# Substitutions in a minibinder against an Aha1-like domain

The target was Activator of Hsp90 ATPase homologue 1/2-like C-terminal domain-containing protein, from Micrococcales.

Target sequence: MENLQFSVDVHASAQRVWETMLDLDTYQEWTGAFHEGSTYEGGWNEGDTIRFLGPSDDGKRSGLLGEIVQSRPHEFVSIRYLGMIDNDVDVLEGPAVGSHESYSFSETDGVTTLFVNLEVPEEWAADMRGMWSDAIIEIKNLVERT

Starting binder sequence: SEEVERALREIAREFRKNSPQFSFEDALDGLRSMFERMKRRNPGLSDAKVLRYVKVEFAFLLPARIKRLKREKEEAERR

Backbone model:
């Protein structure tokens, strides 16, 4: 497992950054810049199951299965990964099992520091570093444009 | 192996149906890179299990992998 950390200052309230990053419509917008058709099913409340899904052309989707371990709206949310989804079937195995991902939102004087912490398998680290370095800027731009 | 190569070609075809901006060869090269790294970091996993992980967990990372490999190739050509 490798730990990756990213941060950016966003000129908006923590609520605005949280909603833009995590609400499904805007989630699809900023993730779509990297993976057209990316989506999720589930929720962001503590104890929720969440399924991060890639695009599919036959209605069956694959992705990652997670659980929201902690959720403090507009402040912090953390995900523990339970396994993968293989053509709509949950599979409780894979390199991501037991890895964590968290987002922190800290607002001071109308500026929110978005902090992303990932614990990922080493075989993902280079791709994740590149993707999240770009994604965190895309999130900032999306929030500040609206 | 031929069986692994055939599987990776199939995954590349499926990926391109939803991401036609990436060429088949770029997608295939990205998938080969993912498979090889996964096998090297996890020598105890079977080829079949590695293929499943590449298909399922790595699908959303493939665009990032392709962009990185193309950048590296372009840099090597300039030298």
């Amino acid at each position: 497992m490798e730990n990756l950390q990213f941060s950016v200052d966003v000129h908006a309230s923590a609520q605005r950054v949280w909603e833009t990053m995590l609400d499904l419509d805007t989630y699809q917008e900023w993730t779509g810049a990297f993976h057209e058709g990316s989506t999720y099913e589930g929720g962001w409340n503590e104890g929720d199951t969440i399924r991060f899904l890639g695009p599919s052309d036959d209605g069956k989707r694959s992705g990652l299965l997670g659980e929201i371990v902690q959720s403090r709206p507009h402040e912090f949310v953390s995900i523990r990964y339970l396994g993968m989804i293989d053509n709509d079937v949950d599979v409780l195995e894979g390199p991501a099992v037991g890895s964590h991902e968290s987002y922190s939102f800290s607002e001071t004087d109308g500026v929110t520091t978005l902090f992303v912490n990932l614990e990922v398998p080493e075989e993902w680290a280079a791709d994740m570093r590149g993707m999240w370095s770009d994604a965190i800027i895309e999130i900032k731009n999306l929030v500040e444009r609206t | 192996s031929e069986e692994v190569e055939r599987a990776l070609r199939e995954i590349a075809r499926e990926f391109r149906k939803n991401s036609p901006q990436f060429s088949f060869e770029d997608a295939l090269d990205g998938l080969r890179s993912m498979f090889e790294r996964m096998k090297r970091r996890n020598p105890g996993l079977s080829d079949a299990k590695v293929l499943r992980y590449v298909k399922v967990e790595f699908a959303f990372l493939l665009p990032a992998r392709i962009k990185r490999l193309k950048r590296e190739k372009e840099e090597a050509e300039r030298r």

All structures and outcomes below were computational predictions, and binding was never measured.

## Helix 2, the following loop and the far end of helix 3

With binder Arg41 changed to Asn, the design was expected to bind more tightly. Arginine had formed a salt bridge with target Glu122 and rested against Glu123. The shorter amide gave up the bridge but hydrogen-bonded to Glu123, apparently a better fit. This mutant became the working design.

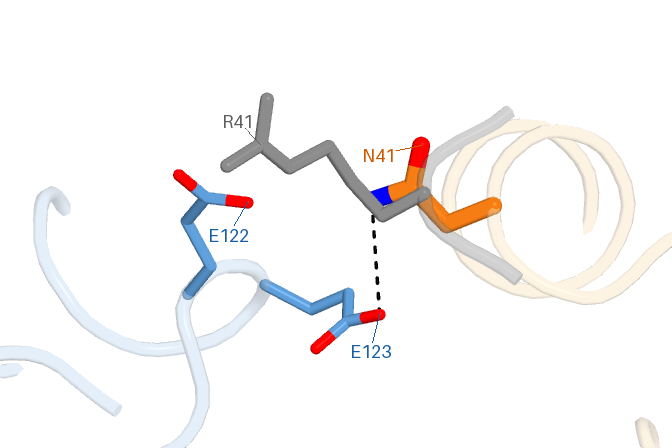
Arg41 to Asn beside target Glu122 and Glu123, with the old side chain gray, the new one orange and target residues blue. In every panel, a dashed line is a polar contact in that particular model; the text follows the consensus of the predictions, so the two can differ.

Binder Arg68 to Lys gave a large loss in predicted affinity. Arginine had lain against target Ala126 and paired with Asp127, whereas lysine only grazed Asp127. Since the charge was unchanged, the reach and shape of the guanidinium group probably mattered.

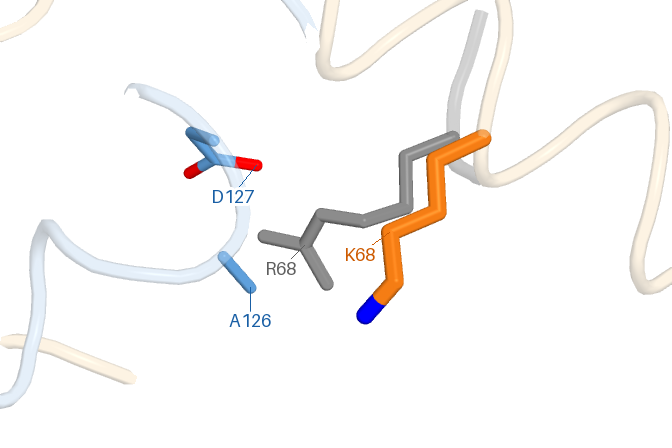
Arg68 to Lys, with target Ala126 and Asp127.

When binder Asn42 was changed to His, stronger binding was predicted. Both loop residues hydrogen-bonded to target Glu123, so that bond alone did not explain the gain. Elsewhere, binder Glu57 gained a hydrogen bond to the backbone of target Ala96, and binder Phe60 exchanged target Leu53 for Met128 and Met131. His42 was carried forward.

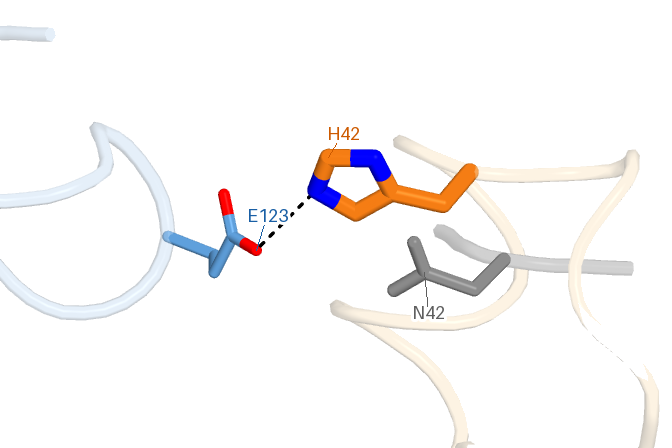
Asn42 to His, with target Glu123.

The Ala64 to Lys mutant of the working design was modelled as the weaker binder. Alanine had touched target Asp127; lysine also reached Gly130 and Met131 and formed a salt bridge with Asp134. These additions did not account for the loss, though confining a long, charged side chain may have been costly.

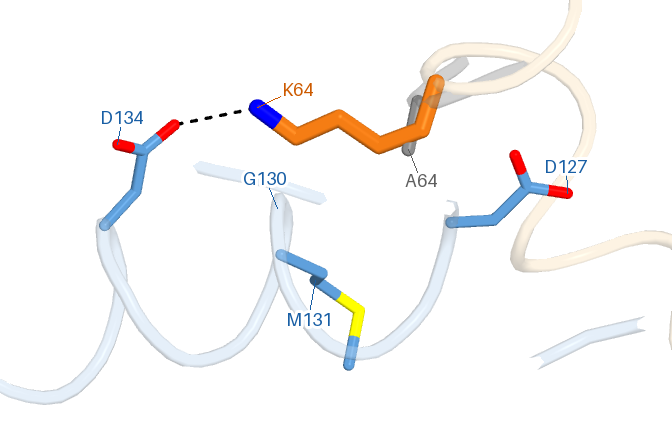
Ala64 to Lys, with target Asp127, Gly130, Met131 and Asp134.

## The middle of helix 3

Taken alone, binder Lys55 to Leu was predicted to bind far less tightly than the working design. A salt bridge with target Asp57 gave way to a glancing contact with Ser62, and binder Val56 and Glu57 also lost contacts. A hydrophobic side chain seemed a poor replacement near this acidic target loop.

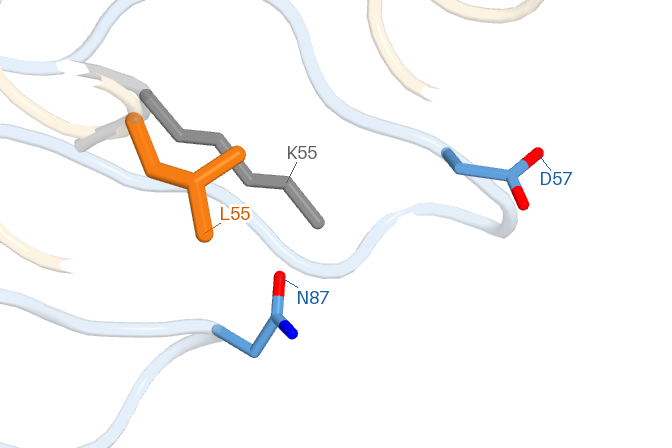
Lys55 to Leu, with target Asp57 and Asn87.

Following binder Leu61 to Lys, the modelled complex was much less stable. Leucine had nestled among target Trp124, Asp127, Met128 and Met131, while lysine retained only Trp124 and Met128. Placing a charge on this largely nonpolar patch was probably unfavorable.

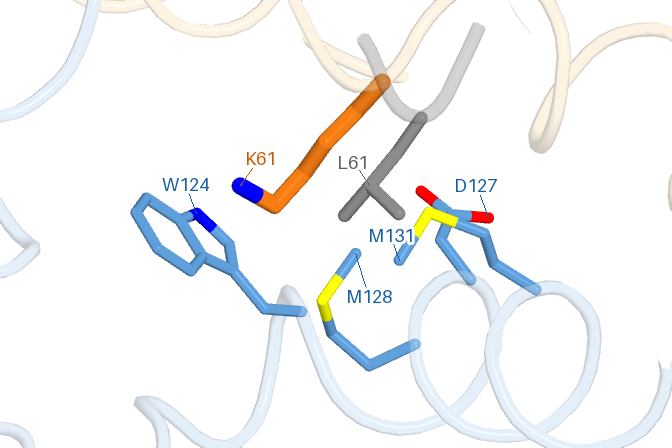
Leu61 to Lys, with target Trp124, Asp127, Met128 and Met131.

With binder Phe60 changed to Gln, the design was expected to bind about as tightly. The ring had pressed against target His35, Met128 and Met131, whereas glutamine only brushed His35, Phe52, Gly54 and Ser62 through Leu64. The contacts did not explain this tolerance, and Phe60 stayed.

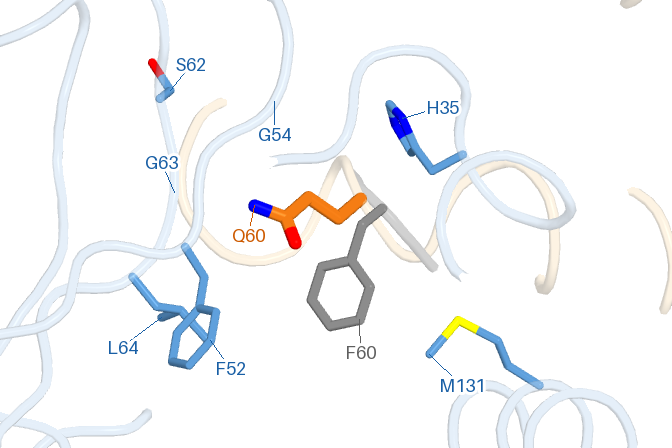
Phe60 to Gln, with target His35, Phe52, Gly54, Ser62 through Leu64, and Met131.

## Around target Pro95, Glu123 and Trp124

Binder Met38 to Asp produced a large drop in computed affinity. Methionine had leaned on target Pro95; aspartate instead put a negative charge near Glu123, and binder Asn41 lost its hydrogen bond to that residue. Repulsion between the carboxylates was a likely cause.

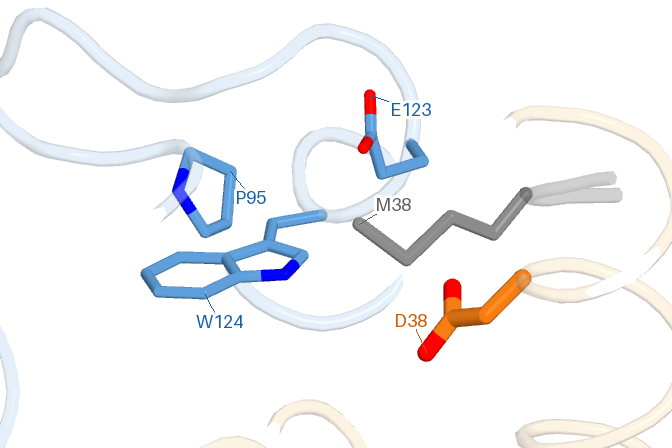
Met38 to Asp, with target Pro95, Glu123 and Trp124.

When binder Phe58 was changed to Ala, the design was predicted to bind more strongly. The ring had contacted target Pro95 and Trp124, while alanine merely skimmed His35. Some neighboring contacts were lost, but binder Phe15 and Ser19 now engaged target His35, and binder Glu57 hydrogen-bonded to target Trp124. Removing bulk may have let the binder settle differently. Ala58 entered the working design.

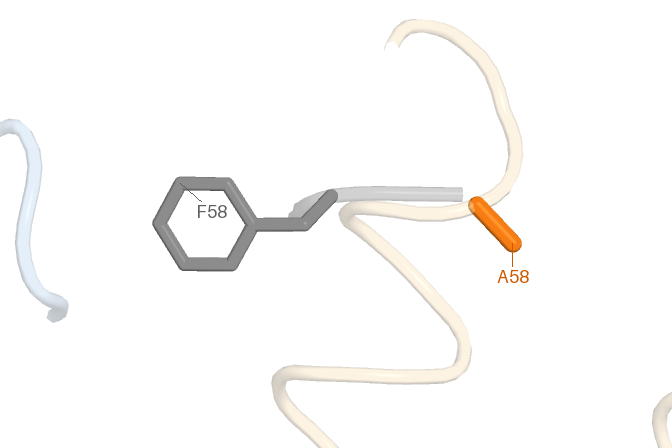
Phe58 to Ala, with the previous binder superimposed on the new pose.

The His42 to Trp mutant of this working design was the weaker binder in the prediction. Both rings hydrogen-bonded to target Glu123, leaving the difference unexplained, although the indole may have been too large for the loop position.

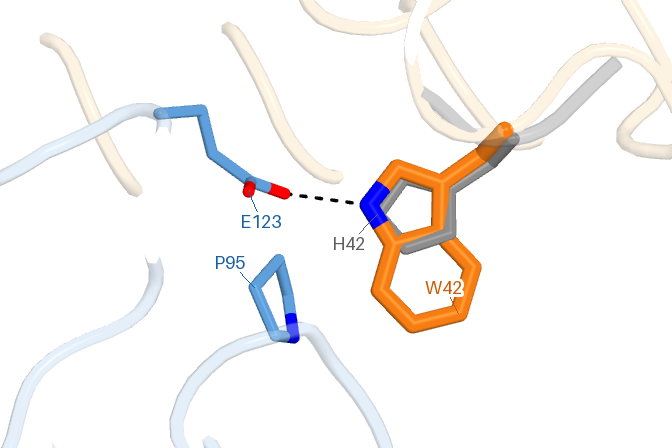
His42 to Trp, with target Pro95 and Glu123.

On its own, binder Phe60 to Tyr was expected to loosen binding. Phenylalanine by then lay against target Gly63, Leu64 and Trp124; tyrosine kept Leu64 but otherwise met Met128 and Met131. The added hydroxyl may have forced a less favorable ring placement.

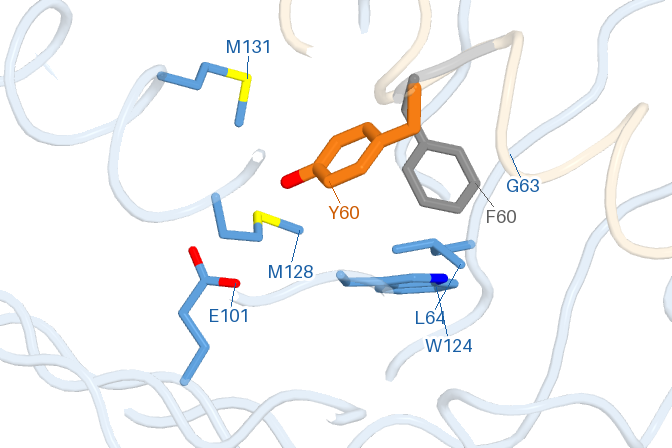
Phe60 to Tyr, with target Gly63, Leu64, Glu101, Trp124, Met128 and Met131.

Following binder Met38 to Arg, the complex was computed to be more stable. Arginine preserved the contact with target Pro95 and added packing and a salt bridge with Glu123, although binder Tyr53 lost its hydrogen bond to target Glu93. Together with the aspartate mutant, this suggested a preference for positive charge here. Arg38 was kept.

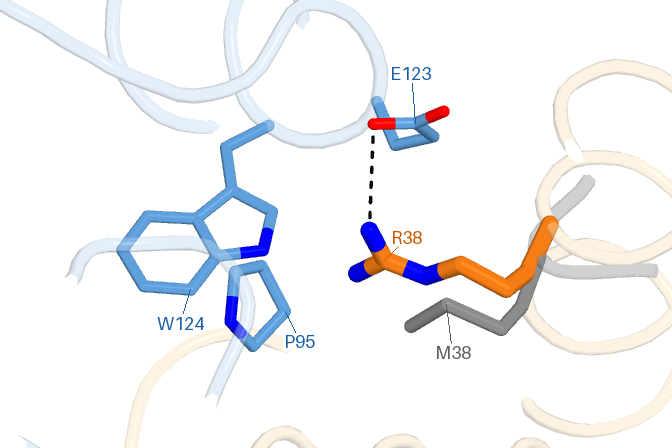
Met38 to Arg, with target Pro95, Glu123 and Trp124.

With binder Leu61 changed to Tyr, much weaker binding was expected. Tyrosine retained leucine's contacts with target Trp124 and Met128, hydrogen-bonded to Trp124 and reached Asp127, so the contacts offered no clear cause. As lysine had also fared badly, the site seemed to prefer a compact, nonpolar side chain.

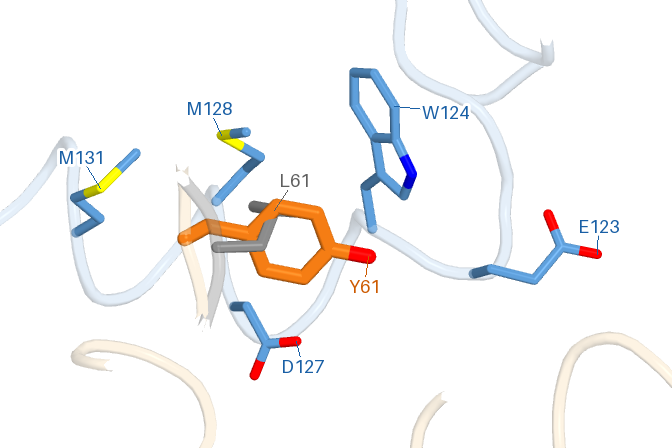
Leu61 to Tyr, with target Glu123, Trp124, Asp127, Met128 and Met131.

## Helix 1 and the start of helix 3

Binder Asn18 to Met left predicted affinity essentially unchanged. Both residues lay against target Pro55 and Ser56, and methionine replaced a hydrogen bond to the Asp57 backbone with packing on that residue. The exchange appeared roughly even, and Asn18 was retained.

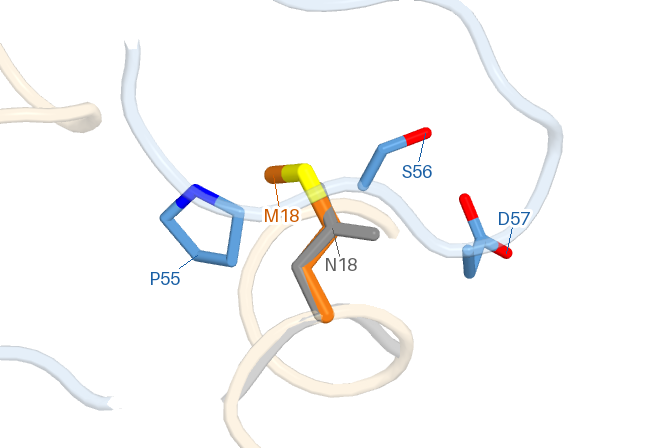
Asn18 to Met, with target Pro55, Ser56 and Asp57.

When binder Lys49 was changed to Ser, binding was predicted to be about as strong. Serine lost the salt bridge with target Glu93 and found no lasting partner. Among other shifts, binder Arg52 paired with Glu93, perhaps compensating. The working design kept Lys49.

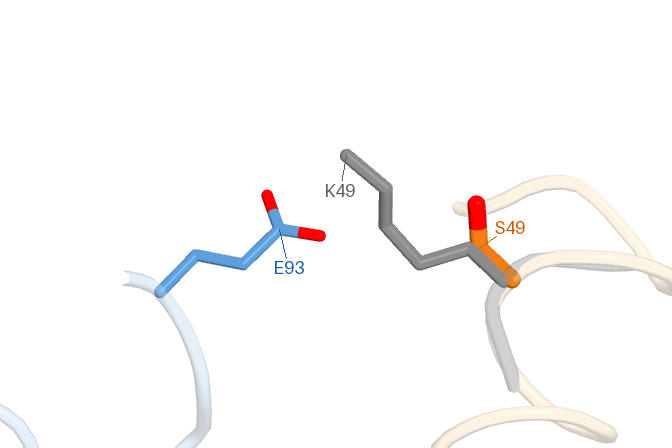
Lys49 to Ser, with target Glu93.

## Helix 3 near target His35 and Ser62 through Leu64

The Ala59 to Gln mutant of the working design was modelled as the weaker binder. Its backbone still hydrogen-bonded to target His35, but alanine's contact with Ser62 disappeared, and binder Phe60 came away from target Gly63. The site may have had little room for a longer side chain.

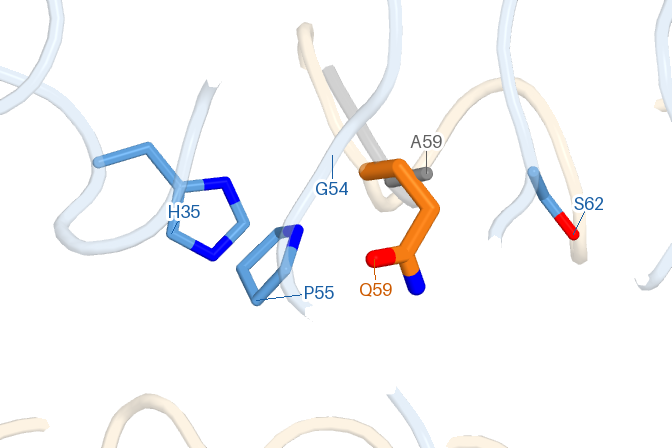
Ala59 to Gln, with target His35, Gly54, Pro55 and Ser62.

Taken alone, binder Phe60 to Leu was predicted to weaken binding greatly. Leucine held target Leu64 and Trp124 but lost Gly63 and Met128, and binder Asn41 and Arg52 also lost contacts. Phenylalanine seemed to fit this pose better than leucine or tyrosine. Glutamine had been tolerated, but before the substitutions at binder positions 58 and 38, when the ring had different neighbors.

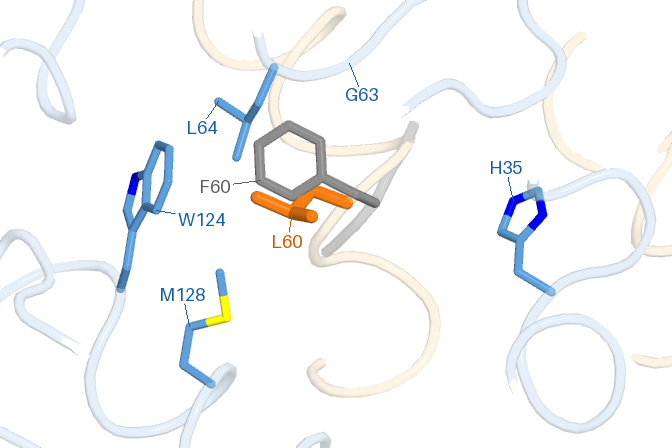
Phe60 to Leu, with target His35, Gly63, Leu64, Trp124 and Met128.

Following binder Ala59 to Tyr, the predicted complex was far less stable. Tyrosine kept alanine's contacts with target His35 and Ser62 and spread over Leu53, Gly54, Pro55 and Gly63. However, binder Asn41 parted from target Glu123, and binder Arg52 from target Met84. As with glutamine, added bulk probably disturbed the fit elsewhere.

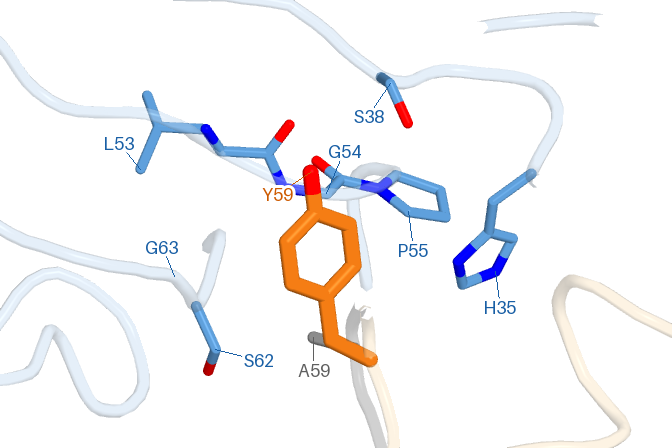
Ala59 to Tyr, with target His35, Ser38, Leu53 through Pro55, Ser62 and Gly63.

## The whole interface

The best design combined Met38 to Arg, Arg41 to Asn, Asn42 to His and Phe58 to Ala. It was predicted to bind far better than the starting design, and its interface was modelled with confidence.

Final binder sequence: SEEVERALREIAREFRKNSPQFSFEDALDGLRSMFERRKRNHPGLSDAKVLRYVKVEAAFLLPARIKRLKREKEEAERR

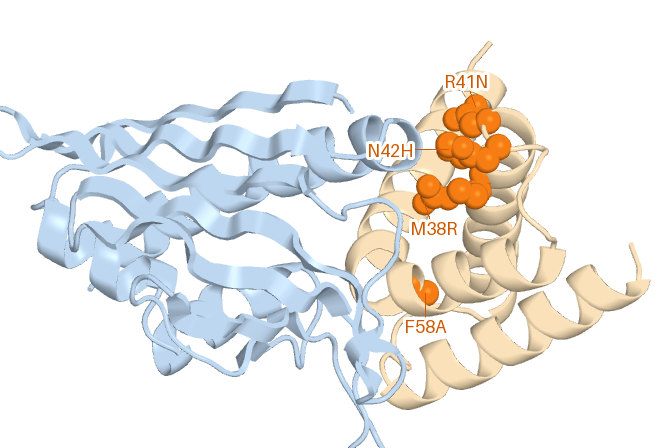
The final complex, with the target pale blue, the binder pale orange and side chains that differ from the start as orange spheres.

The predictions favored a nonpolar center on binder helix 3, with Phe60 and Leu61 against target Trp124 and Met128, and Phe60 also reaching target Gly63 and Leu64. Beside them, small side chains were preferred at binder positions 58 and 59.

Around this center, they favored cationic or hydrogen-bonding partners for the target's acidic residues: binder Arg38, Asn41 and His42 at target Glu123, binder Arg68 at target Asp127, and binder Lys55, which paired with target Asp86 in the final model. Binder positions 18 and 49 each tolerated the one substitution tried.

On the binder, the predictions disfavored an acid at position 38, tryptophan at 42, leucine at 55, bulk at 58 or 59, leucine or tyrosine at 60, lysine or tyrosine at 61, and lysine at 64 or 68. Extra local contacts at positions 59, 61 and 64 accompanied weaker predicted binding, so a side chain was better judged by the fit of the whole interface than by how much of the target it touched.